# Mutating a nanobody against an eel Rieske protein

The target was a Rieske domain-containing protein from Anguilla anguilla.

Target sequence: MSAEDKAEAPSSASPPPSSYFIGKKDEIIEAGRVTKLVNNREVLVLHHDGVFHAMDMRCYHSGGILFYGDIEEFNGRLCIVCPWHKYKITLAEGEGLYQSVDPKEKPPKPRWRSKGVKQRIHRAIEVDDDIFVEFNDTPGPIESDVYQTESFRARARAKLEKPPVNTTKK

Starting nanobody, numbered sequentially along the chain: QVQLVEYGGGSVQAGGYLRLSCVASGSIFKIYYMGWYRQAPGKERELVASIIVFTLIDYADSVKGRFTISRDNAKNTVYLQMNSLKPEDTAVYYCAAVDYEEFDAKYWGQGTQVTVSS

This is the structural model for those sequences.
Amino acid sequence: MSAEDKAEAPSSASPPPSSYFIGKKDEIIEAGRVTKLVNNREVLVLHHDGVFHAMDMRCYHSGGILFYGDIEEFNGRLCIVCPWHKYKITLAEGEGLYQSVDPKEKPPKPRWRSKGVKQRIHRAIEVDDDIFVEFNDTPGPIESDVYQTESFRARARAKLEKPPVNTTKK
Amino acid sequence: QVQLVEYGGGSVQAGGYLRLSCVASGSIFKIYYMGWYRQAPGKERELVASIIVFTLIDYADSVKGRFTISRDNAKNTVYLQMNSLKPEDTAVYYCAAVDYEEFDAKYWGQGTQVTVSS
């Protein structure tokens, strides 16, 4: 291992030992984003304005597919918007943003609030032309974790895979 | 208004191989699920292989190690590589897809015949 690194790649750096290869930098930039199952987690890696971001691919609320989510800014914070129920997740922290109205305030004024961290954010690492992910090991449950279990995956597959009896959608 | 078309069916001898493709076309389509099913004469349609988005892949036990599902998002295409084919793989093979916006609706292709002779 170490001898090949010294002889084969004079300009290459080594990735951290606990990280996982995702793909080539230029390919991810061209596609905008990629999702991959690595170390039993579905991760989303995306590139936006020169920055790579990584997170759990399934939205904390109901397991929606963040791969299809739009990137938008709310209250000065860059978010991915879950396509199912439009939950707004900050790219940097994994916080769920929402607006609320104080019913006692006249006239009513919507204010941005945070539910705190709901989505596990991982670290995207650039090494030469390659992108790696180092998983966030923060203890305790983060709500997106529930969608990274084999029980969730089995239920999702069973629901979608049932064959119909001779049905063709017109 | 999604349309699925299967390609690549045909006749081969046992031990042979085929590659099926399923091309999705129509309006803007964000695929949540794609699967290959098959139906042999006198039998119910059964799942062969499936993929959720790009990452969660599953196979029927009878095809594990012989069949491989893959997806090309740029071409809106799903493939089924079928190796070491057996006569019991003879069936009409159907592609199915679920759009991420309409989870209650599953779209189906018309099917392609695969025949494996002894």

All structures and outcomes were computed rather than measured, with each effect judged by comparing predicted interfaces.

1. Y33D, in CDR1, was predicted to diminish binding. The binder's Tyr33 had rested against the target's helical residues Leu160 and Glu161, but with aspartate the nanobody could not be placed reliably. A short acid probably covered the leucine poorly and may have repelled the glutamate. The starting design remained the running best.

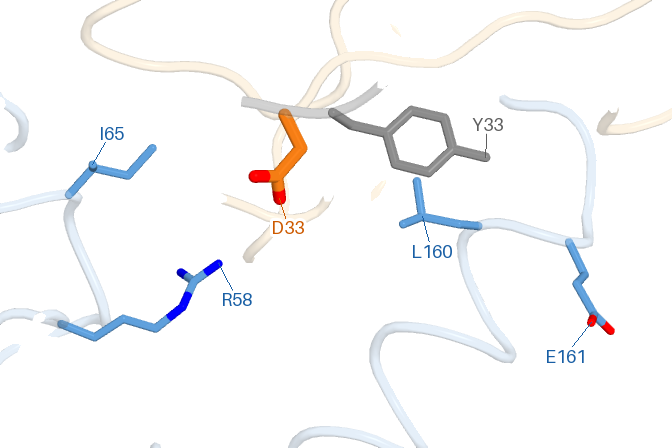
Y33D is shown with target Arg58, Ile65, Leu160 and Glu161, the old side chain in gray, the new in orange and target residues in blue. Throughout, dashed lines are the polar contacts of just the one model drawn; the discussion ignores those that don't recur across predictions.

2. Y33L also gave a predicted loss. No dependable binding arrangement emerged, although leucine is uncharged and hydrophobic. Charge was therefore unlikely to be the whole problem at this position: the surface formed by target Leu160 and Glu161 seemed to favor a broad ring.

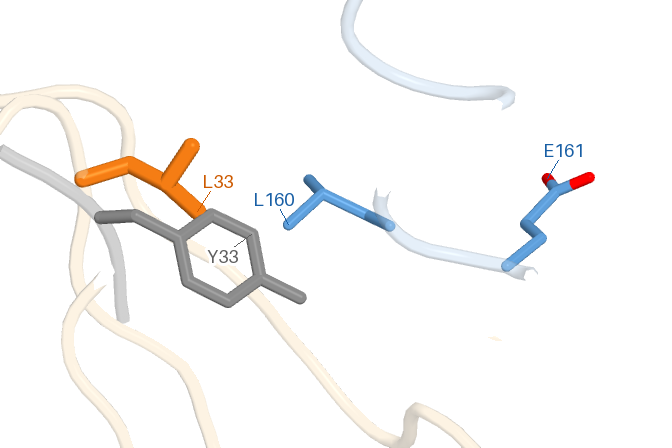
Y33L is shown beside target Leu160 and Glu161.

3. With I31F/D58Y/F103P, one mutation in each CDR, the modelled interaction got stronger. The binder's Asp58 had sat near the similarly charged target Glu161, whereas Tyr58 lay against target Arg157, plausibly exchanging repulsion for packing. Binder position 31 gave up its backbone hydrogen bond to target Tyr68, while nearby Phe29 gained one and settled against target Phe67 and Tyr68. Pro103 did not steadily retain its predecessor's contact with target Trp84. No single mutation could be credited, and all three entered the running best.

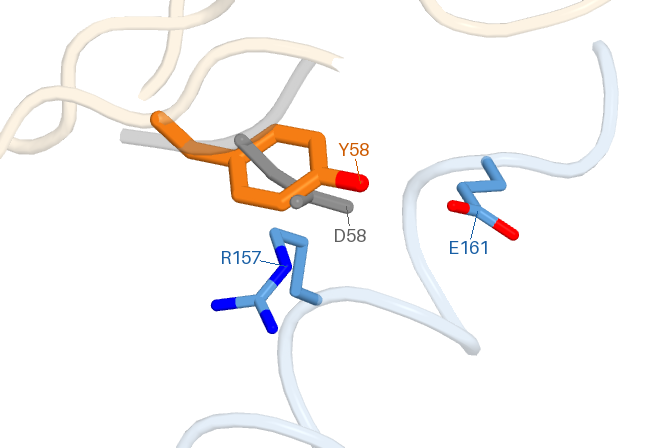
D58Y is shown with target Arg157 and Glu161.

4. F29M/Y33F/L56S was predicted to be harmful. The binder's Met29 kept the backbone hydrogen bond to target Tyr68 but lost the packing against that ring and Phe67. In CDR2, Leu56 had covered target Leu37 and Glu42, whereas the smaller serine only grazed Glu42. Binder Phe33 still met target Leu160, making the other two mutations the likelier causes.

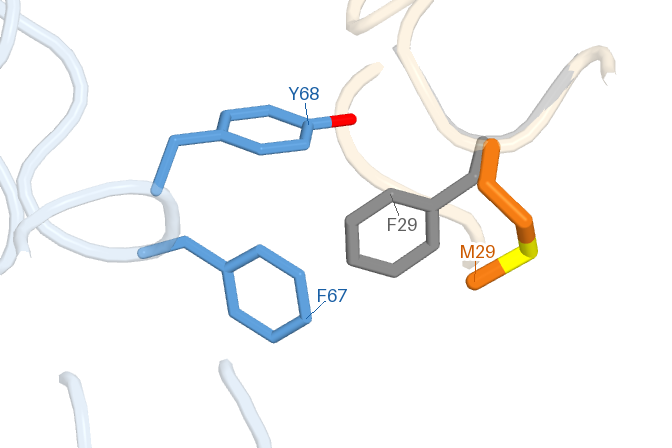
F29M is shown beside target Phe67 and Tyr68.

5. F54Y/T55S/E101R left predicted binding about the same. In CDR2, Tyr54 lay against target Phe67 as phenylalanine had, while Ser55 lost threonine's hydrogen bond to the backbone of target Thr35. CDR3 position 101 had no consistent partner with either charge. The combination appeared to be tolerated but was not carried forward.

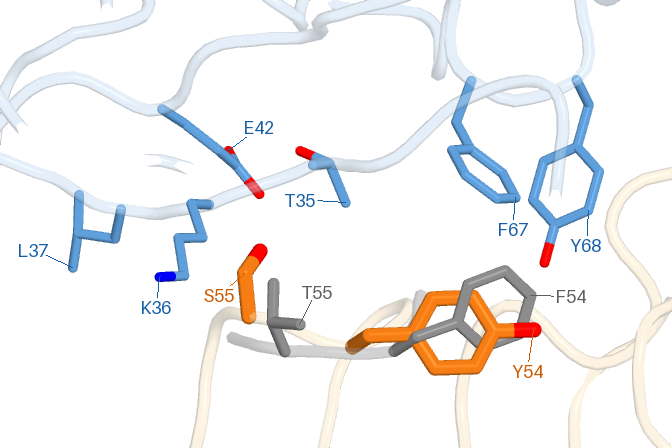
T55S and F54Y are shown with target Thr35, Lys36, Leu37, Glu42, Phe67 and Tyr68.

6. Y32V/F54V/A105Y weakened the modelled interaction. The binder's Val32 still reached target Ile65 and Tyr68, even adding a backbone hydrogen bond to the latter, and Val54 still met target Phe67. In CDR3, position 105 remained without a steady contact, while Tyr100 lost its backbone hydrogen bond to target Trp84. That loss may have mattered, or the valines may have buried less surface than the rings they replaced.

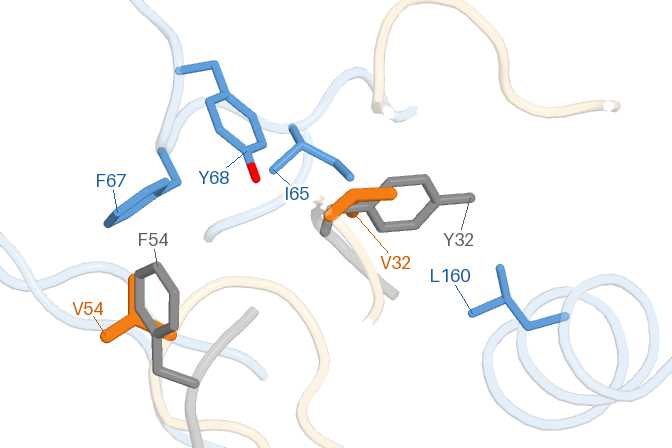
Y32V and F54V are shown with target Ile65, Phe67, Tyr68 and Leu160.

7. F29L/F31Y/Y33G produced a large predicted loss. The complex could not be modelled with confidence, leaving only the old contacts as a guide. The variant removed the binder ring facing target Phe67 and Tyr68 along with the one facing target Leu160, which probably undermined two patches at once.

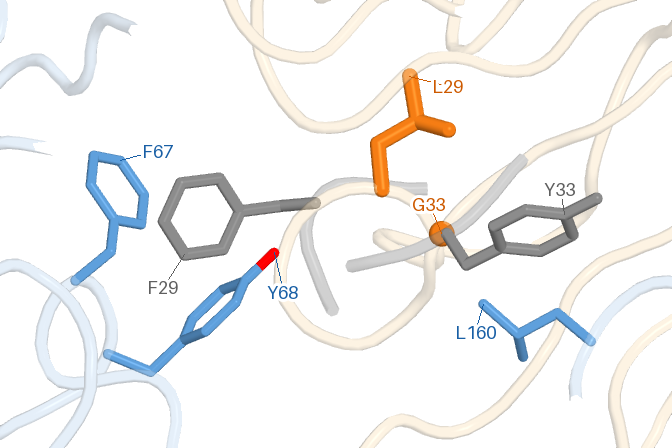
F29L and Y33G are laid onto the earlier design's pose, with target Phe67, Tyr68 and Leu160.

8. K106Y, in CDR3, was predicted to be harmless but brought no gain. The lysine had no steady partner in the running best, whereas tyrosine hydrogen-bonded to the backbone of target Leu160 and lay along Leu160, Pro163 and Pro164. Binder Glu102 also gained a salt bridge to target Lys169, but binder Trp108 lost contact with target Pro164. The added contacts did not translate into a better prediction, and Lys106 stayed.

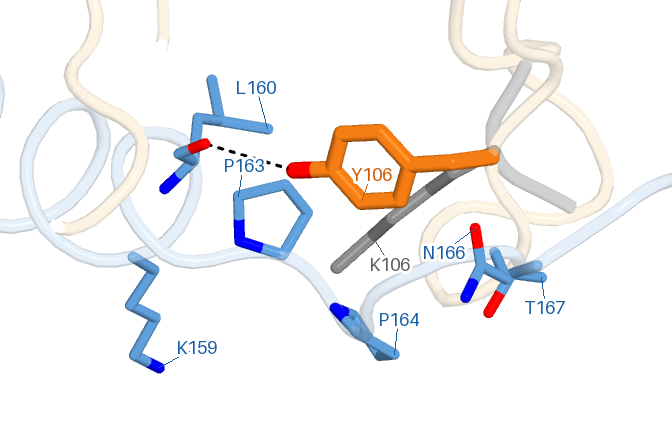
K106Y is shown with target Lys159, Leu160, Pro163, Pro164, Asn166 and Thr167.

9. L56I, in CDR2, was predicted to boost binding. Isoleucine kept leucine's contacts with target Leu37 and Glu42 and added Lys36 and Met57. Nearby, binder Val53 gained a backbone hydrogen bond to target Thr35 and also reached Met57, while framework Tyr37 came against target Leu160. Since the two side chains are equal in size, branching closer to the backbone probably seated the loop better against the target's strands. This variant became the running best.

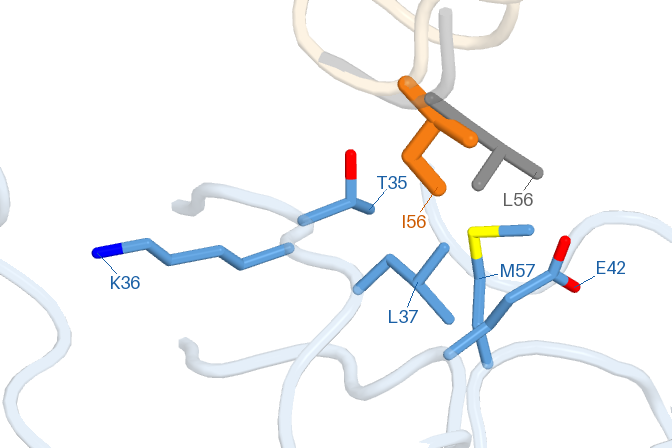
L56I is shown with target Thr35, Lys36, Leu37, Glu42 and Met57.

10. With F29Y/I56R/D104G, the modelled interaction got much weaker. No trustworthy placement was found. A long, charged arginine may have fitted poorly where binder Ile56 had met target Leu37 and Met57, despite the nearby Glu42. The added hydroxyl at binder position 29 could also have contributed, as could a flexible glycine replacing Asp104, which had only brushed target Lys159.

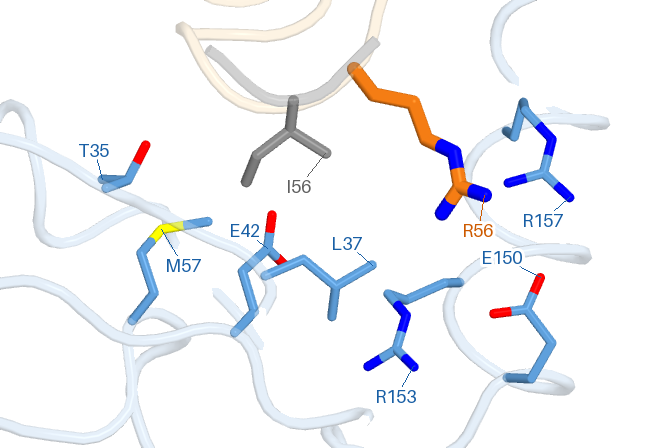
I56R is shown with target Thr35, Leu37, Glu42, Met57, Glu150, Arg153 and Arg157.

11. F29T/I56P/Y100T was predicted to be very harmful. The nanobody's position again became uncertain. Its Tyr100 had rested on target Tyr68 and Pro83 and made a backbone hydrogen bond to Trp84. Removing this ring and that of Phe29, while constraining CDR2 with proline, probably disturbed all three binder loops.

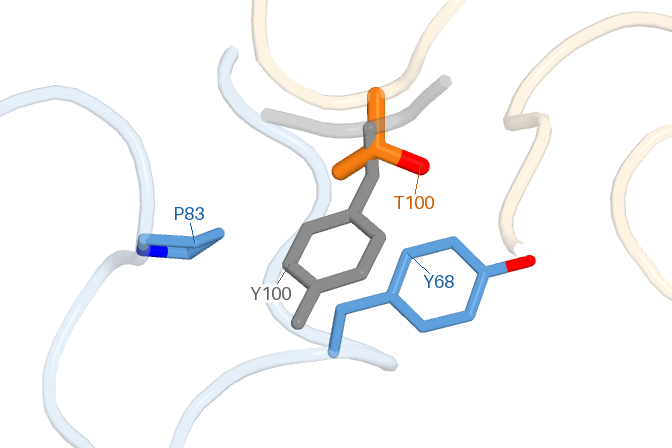
Y100T is shown beside target Tyr68 and Pro83.

12. F31L alone caused a large predicted loss. Both side chains merely skimmed target Tyr68, so their direct contacts did not explain it. Elsewhere, binder Val53 and Ile56 both lost touch with target Met57, suggesting that Phe31 might have helped hold the neighboring loop in shape.

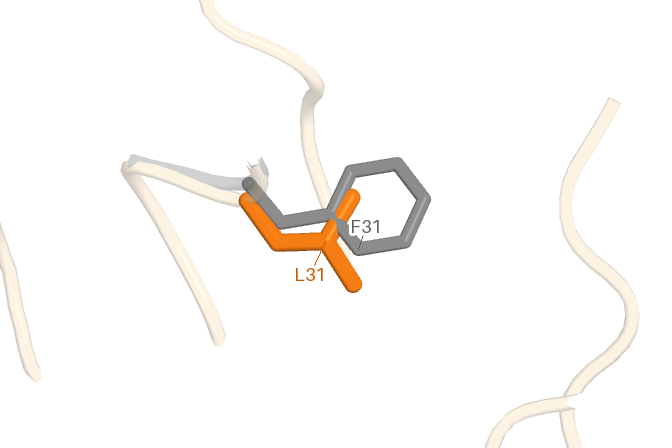
F31L is shown with no target residue close enough to be drawn.

13. F29I/V53H/P103Y was predicted to diminish binding sharply. The binder's Ile29 kept the backbone hydrogen bond to target Tyr68 without the ring packing. His53 hydrogen-bonded to target Thr35 and reached Tyr68 but left Met57, and Tyr103 added target Leu160 to the Trp84 contact that proline made in the running best. The nanobody shifted, gaining contacts around target Leu160 and Glu161 while losing some at Thr35 and Lys36, apparently a poor exchange.

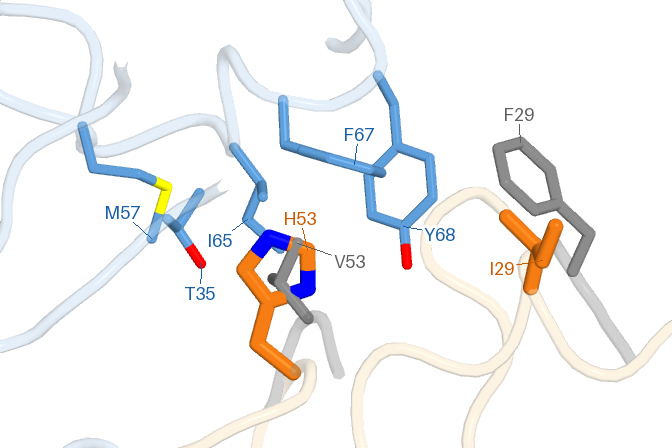
V53H and F29I are shown with target Thr35, Met57, Ile65, Phe67 and Tyr68.

14. F29Y/F54Y/Y100F made the modelled interaction weaker. The binder's Phe100 preserved tyrosine's contacts, but neither Tyr29 nor Tyr54 held a steady one, and Val53 came away from target Thr35 and Met57. Because Tyr54 had been tolerated in variant 5, suspicion fell on Tyr29 or on the pairing of two new hydroxyls near target Phe67.

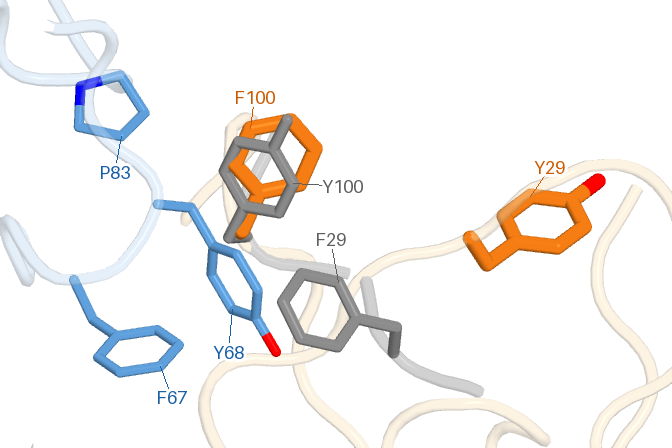
Y100F and F29Y are shown with target Phe67, Tyr68 and Pro83.

15. F29Y/F31Y/Y33W resulted in a predicted loss. All three binder positions kept their contacts, so tyrosine at 29 could lie against target Phe67 and Tyr68 in this setting. However, the nanobody moved: its Tyr37 lost packing with target Leu160, and its Val53 lost the backbone bond to target Thr35 and the contact with Met57. A bulkier CDR1 may have preserved the local fit at the expense of other patches.

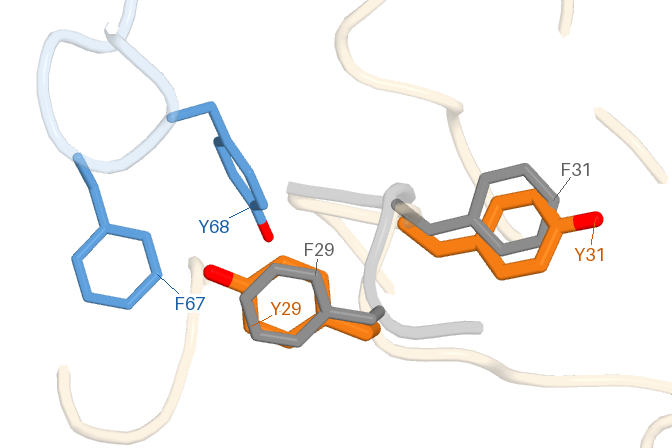
F29Y and F31Y are shown beside target Phe67 and Tyr68.

The best design overall was variant 9, carrying I31F/L56I/D58Y/F103P. It showed a large predicted gain over the start, and its interface was modelled with moderate confidence.

Final sequence: QVQLVEYGGGSVQAGGYLRLSCVASGSIFKFYYMGWYRQAPGKERELVASIIVFTIIYYADSVKGRFTISRDNAKNTVYLQMNSLKPEDTAVYYCAAVDYEEPDAKYWGQGTQVTVSS

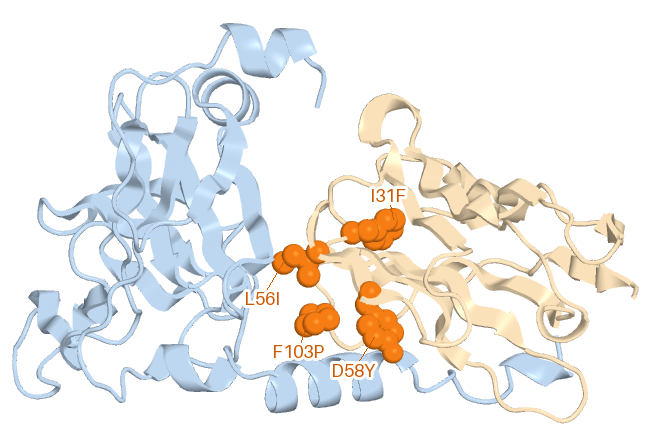
The whole final complex is shown with the target in pale blue, the binder in pale orange and the side chains that differ from the start as orange spheres.

Against this target, the predictions favored aromatic binder residues around the loop bearing target Ile65, Phe67 and Tyr68. These were Phe29, Tyr32, Phe54 and Tyr100, the last also reaching target Pro83 and Trp84, although their replacements were tried only in combinations. At target Leu160, single mutations supported a ring at binder position 33, with framework Tyr37 alongside. Near target Arg157 and Glu161, the favored design carried neutral Tyr58 in place of an acid.

Along the target's strands and Met57, the predictions favored compact, branched side chains in CDR2, most clearly Ile56, accompanied by Val53 and the hydrogen-bonding Thr55. They also favored keeping binder Phe31 despite its slight contact. They argued against aspartate or leucine at binder position 33, leucine at 31, and combinations that replaced Phe29, shrank the rings at 32 and 54, or put serine, arginine or proline at 56.